# Nanobody variants against Archaeoglobus fulgidus SRP19

The nanobody covered a patch of the signal recognition particle 19 kDa protein (SRP19) of Archaeoglobus fulgidus made up of one face of a helix, a neighbouring strand and the loop between them. The structures and binding effects described here were predicted by computation, and none was measured in an experiment.

Target sequence: MKECVVWTVNLDSKKSRAEGRRIPRRFAVPNVKLHELVEACKELGLKFRAEEKKYPKSWWEEGGRVVVEKRGTKTKLMIELARKIAEIREQKREQKKDKKKKKK

Starting nanobody: DVQLVESGGGLVQPGGSLRLSCAASGFTLSDYDNGWFRQAPGKEREFIGAIFPGNDSLYYAVSEKGRFTISRDNSKNTLYLQMNSLRPEDTAVYYCAAVSKYSARYIFNGRMDYWGQGTLVTVSS

Predicted starting complex, target first:
């Protein structure tokens, strides 16, 4: 089975391509955390191995990577992961609003 | 009755190896996020790594890279931690734990639903 390495910075709209972003900014999401990348892999049913690790060109920042099974091209996978992260963030925001409404 | 029971701890010389086991009863391990933690005397509990449901995906803390391996035997409902190249600073009580798969953040933060009682590993010459 083919695998590829996806770093949190690869998906991060706050990073330039020189800093490690590897997808167009319009598909990226800001301030990607490793646990969010892990959640996206879990929800997509992807086999992965995650590590907390500093990216070489951004070593002063927290981050990490997953070694993940490759389905299709790496770029399409990275865009799908970023989209899933955005989706999960929106779900959590909607859950907070629903809890607020119930308290009223 | 939900229970996690660790075994396999003991005294080992530096450079040695141990395999810890964590037997689960009352629930199916592979439906939960499963993790290993440790706590040295006077220190906070430290995350070691996790294995996730379905396809046995893995997550390791940076400090344990390459020396520890997590696995699960679903037929025995048992989680394992293989520890190699042990050092005195690995001396700690080792815990297995499980949490419903709500968010990976809970494993990282140590917010687990179930904890084992722990097994002591001492690394000393």
């Amino acid at each position: 089975m083919k695998e590829c390495v996806v770093w949190t910075v690869n998906l991060d709209s706050k990073k330039s391509r020189a800093e490690g972003r590897r997808i167009p900014r319009r598909f990226a999401v800001p301030n990607v955390k490793l646990h969010e990348l892990v959640e996206a892999c879990k929800e997509l049913g992807l086999k992965f191995r995650a590590e907390e690790k500093k990216y070489p060109k951004s070593w002063w920042e927290e981050g990490g990577r997953v070694v993940v099974e490759k389905r299709g091209t790496k770029t399409k996978l990275m865009i799908e992961l970023a989209r899933k992260i955005a989706e999960i963030r929106e779900q959590k925001r909607e859950q907070k609003k629903d809890k607020k409404k119930k308290k009223k | 009755d939900v229970q996690l029971v660790e075994s396999g701890g003991g005294l080992v010389q530096p450079g040695g190896s141990l395999r810890l086991s964590c037997a689960a009863s009352g629930f199916t391990l592979s439906d939960y996020d499963n993790g290993w933690f440790r706590q040295a005397p006077g220190k906070e509990r430290e995350f070691i790594g996790a294995i996730f449901p379905g396809n046995d995906s893995l997550y390791y803390a940076v400090s344990e890279k390459g020396r520890f391996t997590i696995s699960r035997d679903n037929s025995k409902n048992t989680l394992y931690l293989q520890m190699n190249s042990l050092r005195p600073e690995d001396t700690a009580v080792y815990y297995c734990a499980a949490v419903s798969k709500y968010s990976a953040r809970y494993i990282f933060n140590g917010r687990m639903d179930y904890w084992g009682q722990g097994t002591l590993v001492t690394v000393s010459s």

Residues are numbered sequentially along each chain, without an antibody numbering scheme. The target's helix presented Leu34, His35, Val38, Glu39 and Lys42, its loop ran from Gly45 to Lys47, and its strand from Phe48 to Glu52. In the starting design, the binder's CDR2 lay along the loop and strand, while CDR1 and CDR3 reached the helix.

## Trial 1: K101S/F108E

The CDR3 pair K101S/F108E was predicted to be deleterious relative to the starting design. Binder Lys101 had only grazed target Lys42, and Phe108 had no stable partner on the target, yet the variant could not be placed with confidence. Lost contacts did not explain the result, and this trial alone could not separate the two changes.

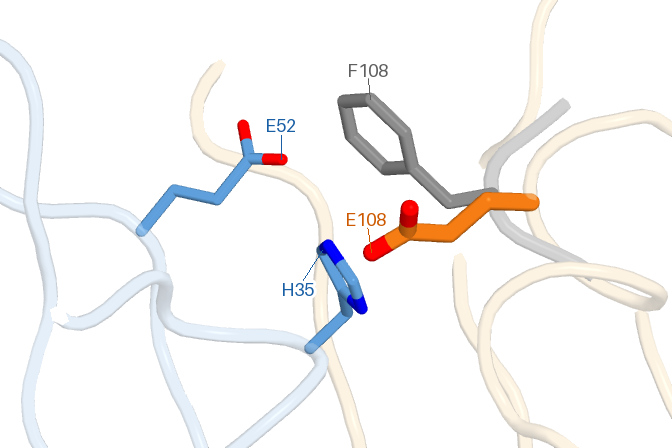
F108E near target His35 and Glu52, with the old side chain in gray, the new one in orange and target residues in blue. In every panel, a dashed line is a polar contact in that particular model; the discussion ignores those that don't recur across predictions.

## Trial 2: L58Q

L58Q, in CDR2, was predicted to be deleterious compared with the start. Binder Leu58 had formed backbone-to-backbone hydrogen bonds with target Phe48 and Ala50, as neighbouring strands do in a sheet. The glutamine variant had no reliable binding mode. Since glutamine has the same backbone groups, the leucine side chain may have helped hold the segment in position for pairing.

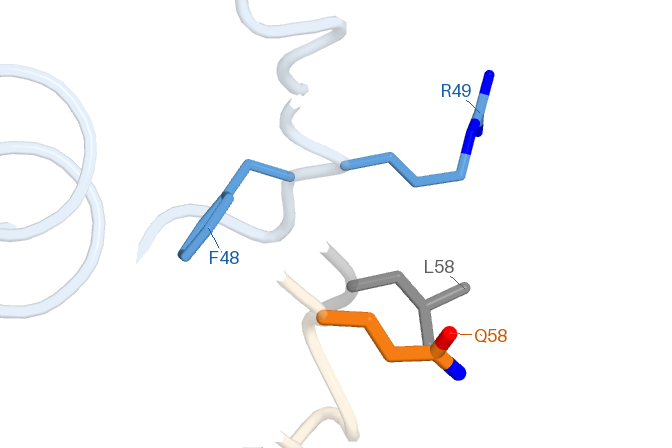
L58Q beside target Phe48 and Arg49.

## Trial 3: S57E/S103N

Combining S57E in CDR2 with S103N in CDR3 was predicted to be strongly deleterious. Binder Ser57 had rested against target Phe48 and hydrogen-bonded to its backbone, whereas Ser103 only brushed target Glu39 and Lys92. No dependable complex emerged. A long, charged glutamate plausibly fitted poorly where a small hydroxyl had met the backbone, although S103N may have contributed.

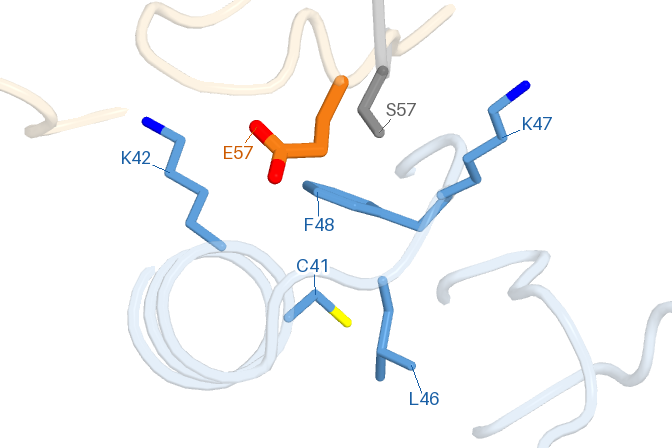
S57E among target Cys41, Lys42, Leu46, Lys47 and Phe48.

## Trial 4: D31S/N55G

For D31S/N55G, the predicted effect was neutral. Binder position 31, in CDR1, made no lasting contact with either side chain. In CDR2, glycine gave up Asn55's hydrogen bonds to target Gly45, Leu46 and Lys47, along with its packing against Lys47. Meanwhile, binder Asp56 gained packing and a salt bridge with that lysine, and the backbone of binder Val62 bonded to target Glu52. These gains may have offset the loss. The start remained the best design so far.

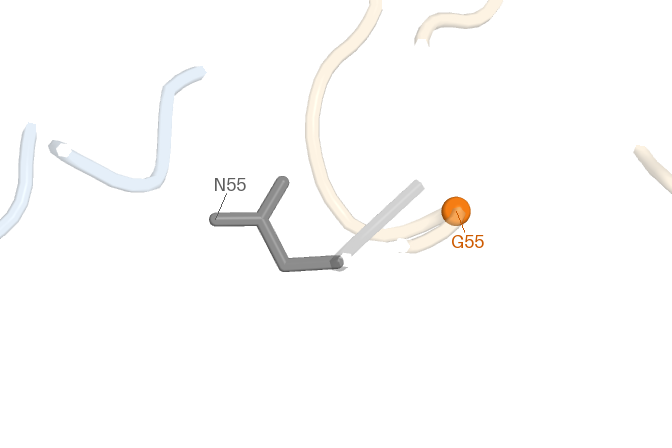
N55G, with the old binder superimposed on the new pose and no target residue near enough to draw.

## Trial 5: F108E

On its own, F108E was predicted to be strongly deleterious. Binder Phe108 had no persistent target contact, so the contacts offered no reason why the variant's placement became uncertain. A hydrophobic residue here may support the conformation of CDR3 in a way that a carboxylate cannot. The result showed that F108E could do harm without the K101S that accompanied it in trial 1.

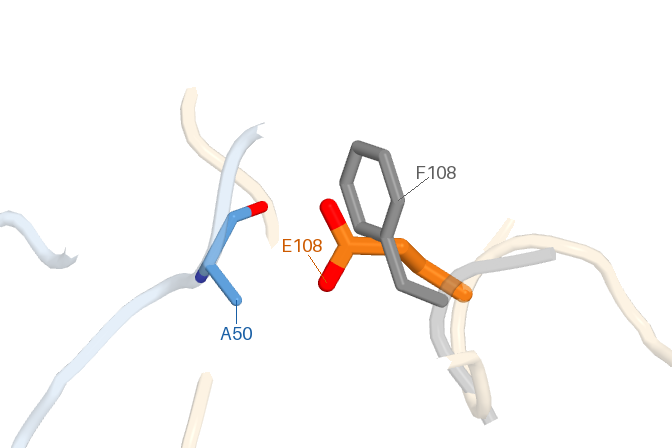
F108E and target Ala50, with the old binder overlaid on the new pose.

## Trial 6: N55L

The CDR2 change N55L was predicted to be neutral. Leucine could not reproduce asparagine's side-chain hydrogen bonds to the backbone of target Gly45 and Leu46, but it packed against Leu46 and Lys47 and kept its own backbone bond to Lys47. Elsewhere, binder Lys65 and Ala104 settled against target Lys53 and Lys42, respectively, and binder Arg105 hydrogen-bonded to target Gln95. The new contacts apparently made up for the old ones, and the change was not carried forward.

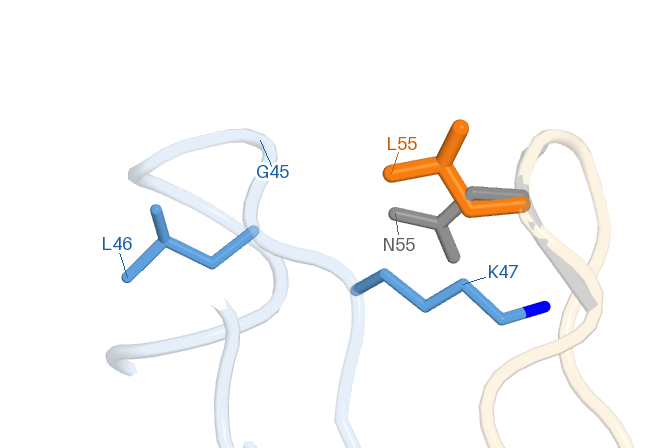
N55L next to target Gly45, Leu46 and Lys47.

## Trial 7: L58W

Against the starting design, L58W was predicted to be deleterious. Where leucine had paired with the backbone of target Phe48 and Ala50, tryptophan left the complex poorly defined. Its bulky indole ring may have been hard to accommodate beside the paired strands.

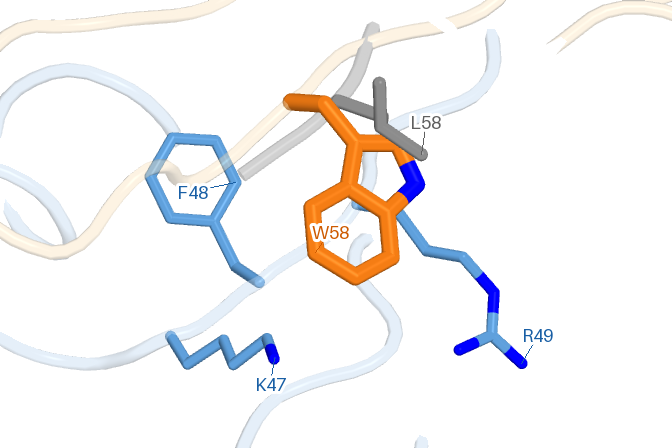
L58W with target Lys47, Phe48 and Arg49.

## Trial 8: L58F

L58F was predicted to be deleterious, though with some doubt. The pairing with target Phe48 and Ala50 could no longer be modelled confidently. Phenylalanine retains leucine's hydrophobic character, so the result tentatively suggested that side-chain shape also mattered.

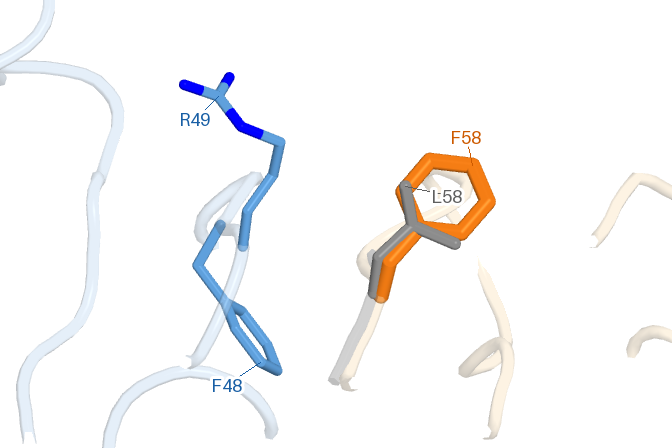
L58F alongside target Phe48 and Arg49.

## Trial 9: S57M

A strongly deleterious effect was predicted for S57M. Methionine lacks the hydroxyl through which binder Ser57 bonded to the backbone of target Phe48, and it needs more room. The variant had no convincing bound arrangement. This single change showed that position 57 was sensitive even when no charge was introduced.

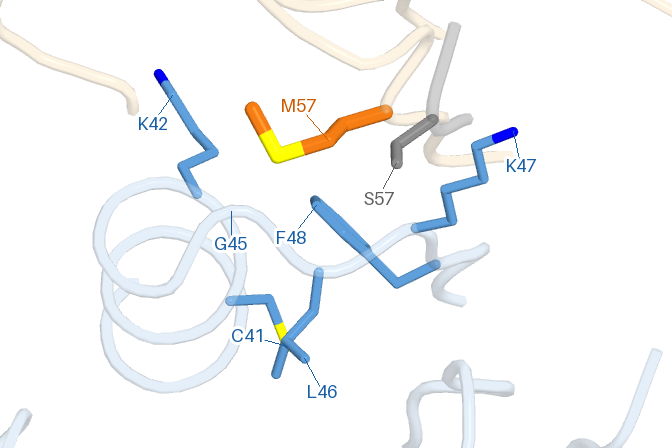
S57M surrounded by target Cys41, Lys42 and Gly45 through Phe48.

## Trial 10: L58V

The prediction for L58V was deleterious. Leucine's backbone bonds to the target strand gave way to an uncertain placement of the binder. Valine is aliphatic and generally suits strands, but it is shorter and branches closer to the backbone. Excess bulk therefore could not be the whole explanation at position 58, and a preference for leucine's particular shape seemed more likely.

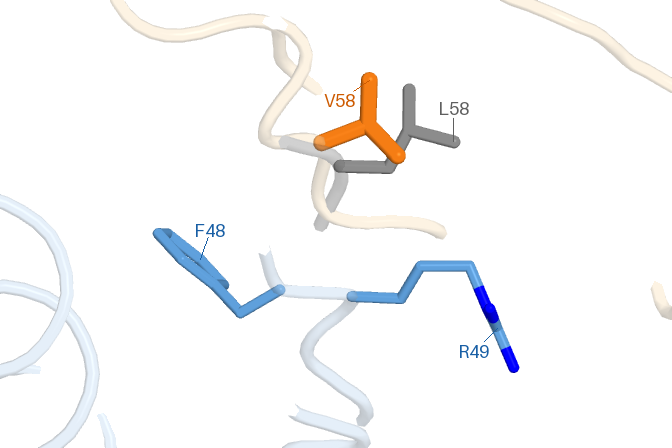
L58V near target Phe48 and Arg49.

## Trial 11: D56Q/L58M

Together, the CDR2 changes D56Q/L58M were predicted to be deleterious. Binder Asp56 had lightly touched target Lys47, and Leu58 had paired with the target strand. The new complex was too uncertain for contacts to be assigned. The outcome agreed with the other replacements of Leu58, but removing a negative charge near the lysine could also have played a part.

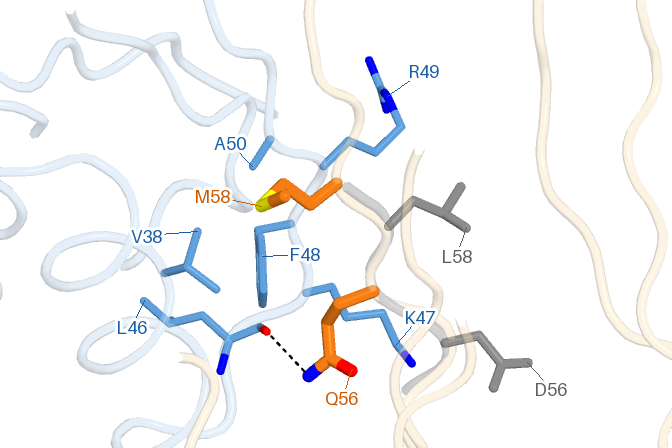
D56Q/L58M with target Val38 and Leu46 through Ala50.

## Trial 12: A104P/N109K

In CDR3, A104P/N109K was predicted to be neutral. Binder Ala104 had skimmed target His35, Val38, Glu39 and Lys42, and proline made fuller contact with Val38 and Glu39. Binder position 109 had no regular contact before or after. The added packing brought no net gain in this pair, so the start was still the best design so far.

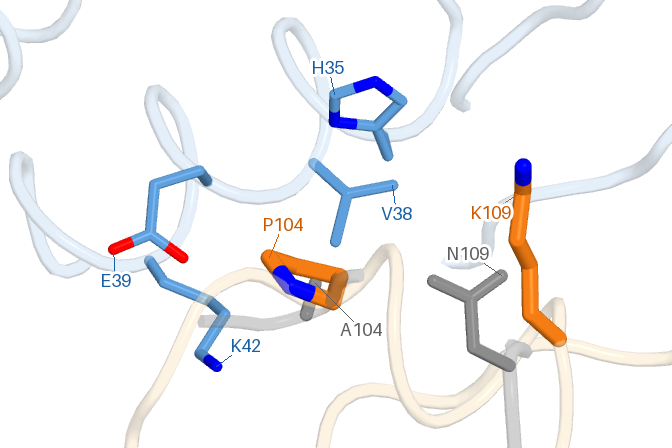
A104P/N109K with target His35, Val38, Glu39 and Lys42.

## Trial 13: S57W

S57W was predicted to be strongly deleterious. Serine's close fit and hydrogen bond at target Phe48 were exchanged for a large aromatic ring, and no trustworthy pose resulted. As with methionine, crowding and loss of the hydroxyl were both plausible causes, and the variants did not distinguish between them.

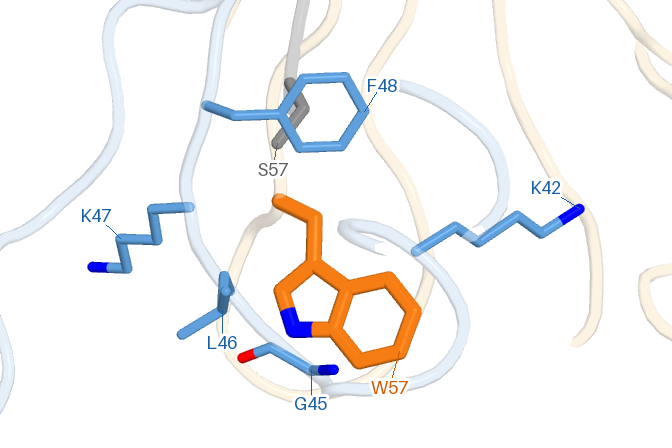
S57W beside target Lys42 and Gly45 through Phe48.

## Trial 14: A104V

The CDR3 change A104V was predicted to be beneficial relative to the start. Alanine had scarcely reached the target helix, whereas valine packed against His35, Val38 and Lys42. These residues lie on successive turns of one helical face, and a small branched side chain probably filled the space over them more completely. This variant became the best design so far.

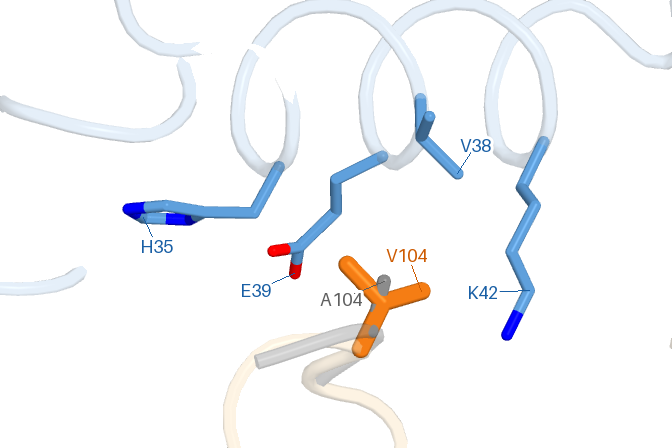
A104V facing target His35, Val38, Glu39 and Lys42.

## Trial 15: R105L

Added to the A104V design, R105L was predicted to be beneficial. Both arginine and leucine at this CDR3 position lay against target His35, so the contacts alone did not account for the gain. Leucine may have covered the histidine ring at a lower cost in desolvation and lost flexibility. The best design so far now carried A104V/R105L.

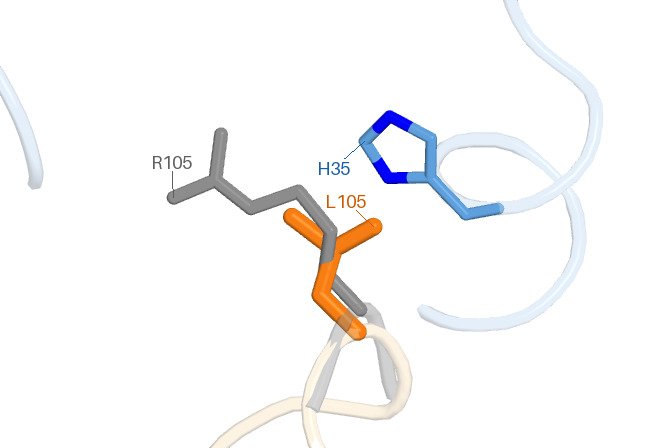
R105L next to target His35.

## Trial 16: P53G/F108L

On the A104V/R105L background, P53G/F108L was predicted to be strongly beneficial. Binder position 53, in CDR2, had no sustained target contact as either proline or glycine. In CDR3, Phe108 had by now come to rest against target His35, which the smaller leucine only grazed, and binder Val104 also lost its packing on that histidine. Along the strand, however, binder Tyr60 gained a backbone-to-backbone hydrogen bond with target Glu52, and the backbone of binder Val62 bonded to the same residue.

Glycine's flexibility, the smaller hydrophobic residue at 108, or both may have let the binder shift and extend the strand pairing. Neither change was tested alone, and both were carried forward.

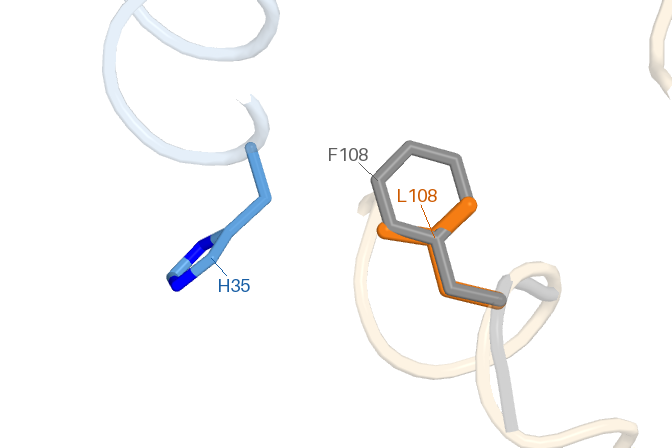
F108L near target His35.

## Trial 17: S57W/V104Q

Compared with the design from trial 16, S57W/V104Q was predicted to be strongly deleterious. Binder Ser57 had still been bonded to the backbone of target Phe48, while Val104 packed against target Val38 and Glu39 and used its backbone to hydrogen-bond to Glu39. The variant could not be positioned reliably. S57W may have been sufficient, given trial 13, so the effect of V104Q remained unresolved.

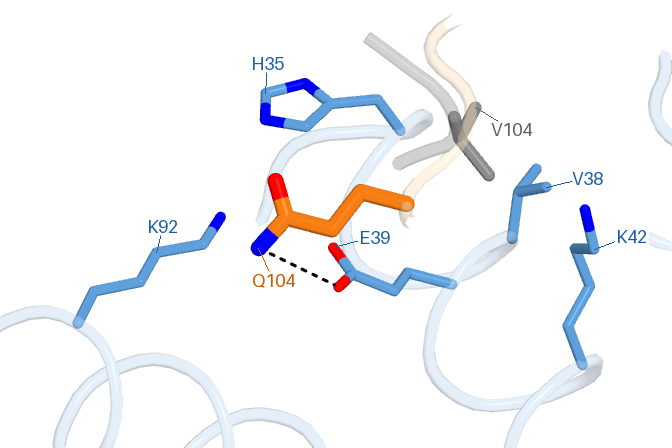
V104Q with target His35, Val38, Glu39, Lys42 and Lys92.

## Final design: P53G/A104V/R105L/F108L

The best design overall came from trial 16. Its changes together were predicted to be strongly beneficial relative to the start, and its interface was modelled with confidence.

Final nanobody: DVQLVESGGGLVQPGGSLRLSCAASGFTLSDYDNGWFRQAPGKEREFIGAIFGGNDSLYYAVSEKGRFTISRDNSKNTLYLQMNSLRPEDTAVYYCAAVSKYSVLYILNGRMDYWGQGTLVTVSS

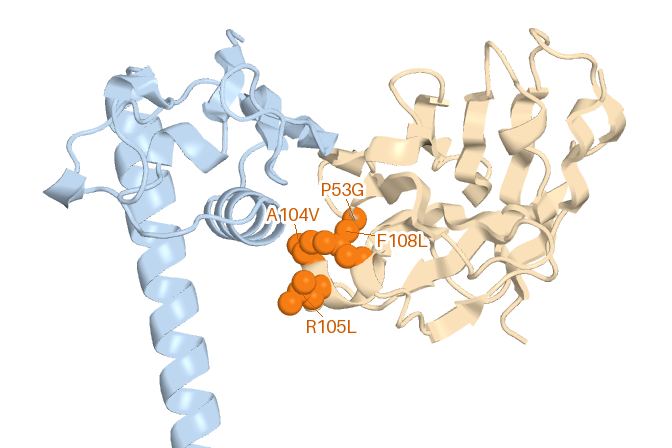
The whole final complex, with the target in pale blue, the binder in pale orange and the side chains that differ from the start as orange spheres.

## What the predictions favored against this target

The favored binder paired its backbone with the target strand, through Leu58 and Tyr60 against target Phe48, Ala50 and Glu52. Binder Tyr59 and Phe52 laid aromatic rings across the helix and strand, and binder Asp33 formed a salt bridge with target Lys42. Asp33, Phe52, Tyr59 and Tyr60 were never varied, so their importance was inferred from contacts alone.

In CDR2, the predictions favored a small hydroxyl-bearing serine at 57 and leucine at 58. Position 55 was more permissive, accepting leucine or, alongside D31S, glycine. In CDR3, they favored aliphatic side chains facing the target helix, with valine at 104 and leucine at 105. Glycine at 53 and leucine at 108 were favored as a pair.

The predictions argued against long or bulky residues at 57, against replacing Leu58 even with another hydrophobic residue, and against glutamate at 108, despite that position's limited contact with the target.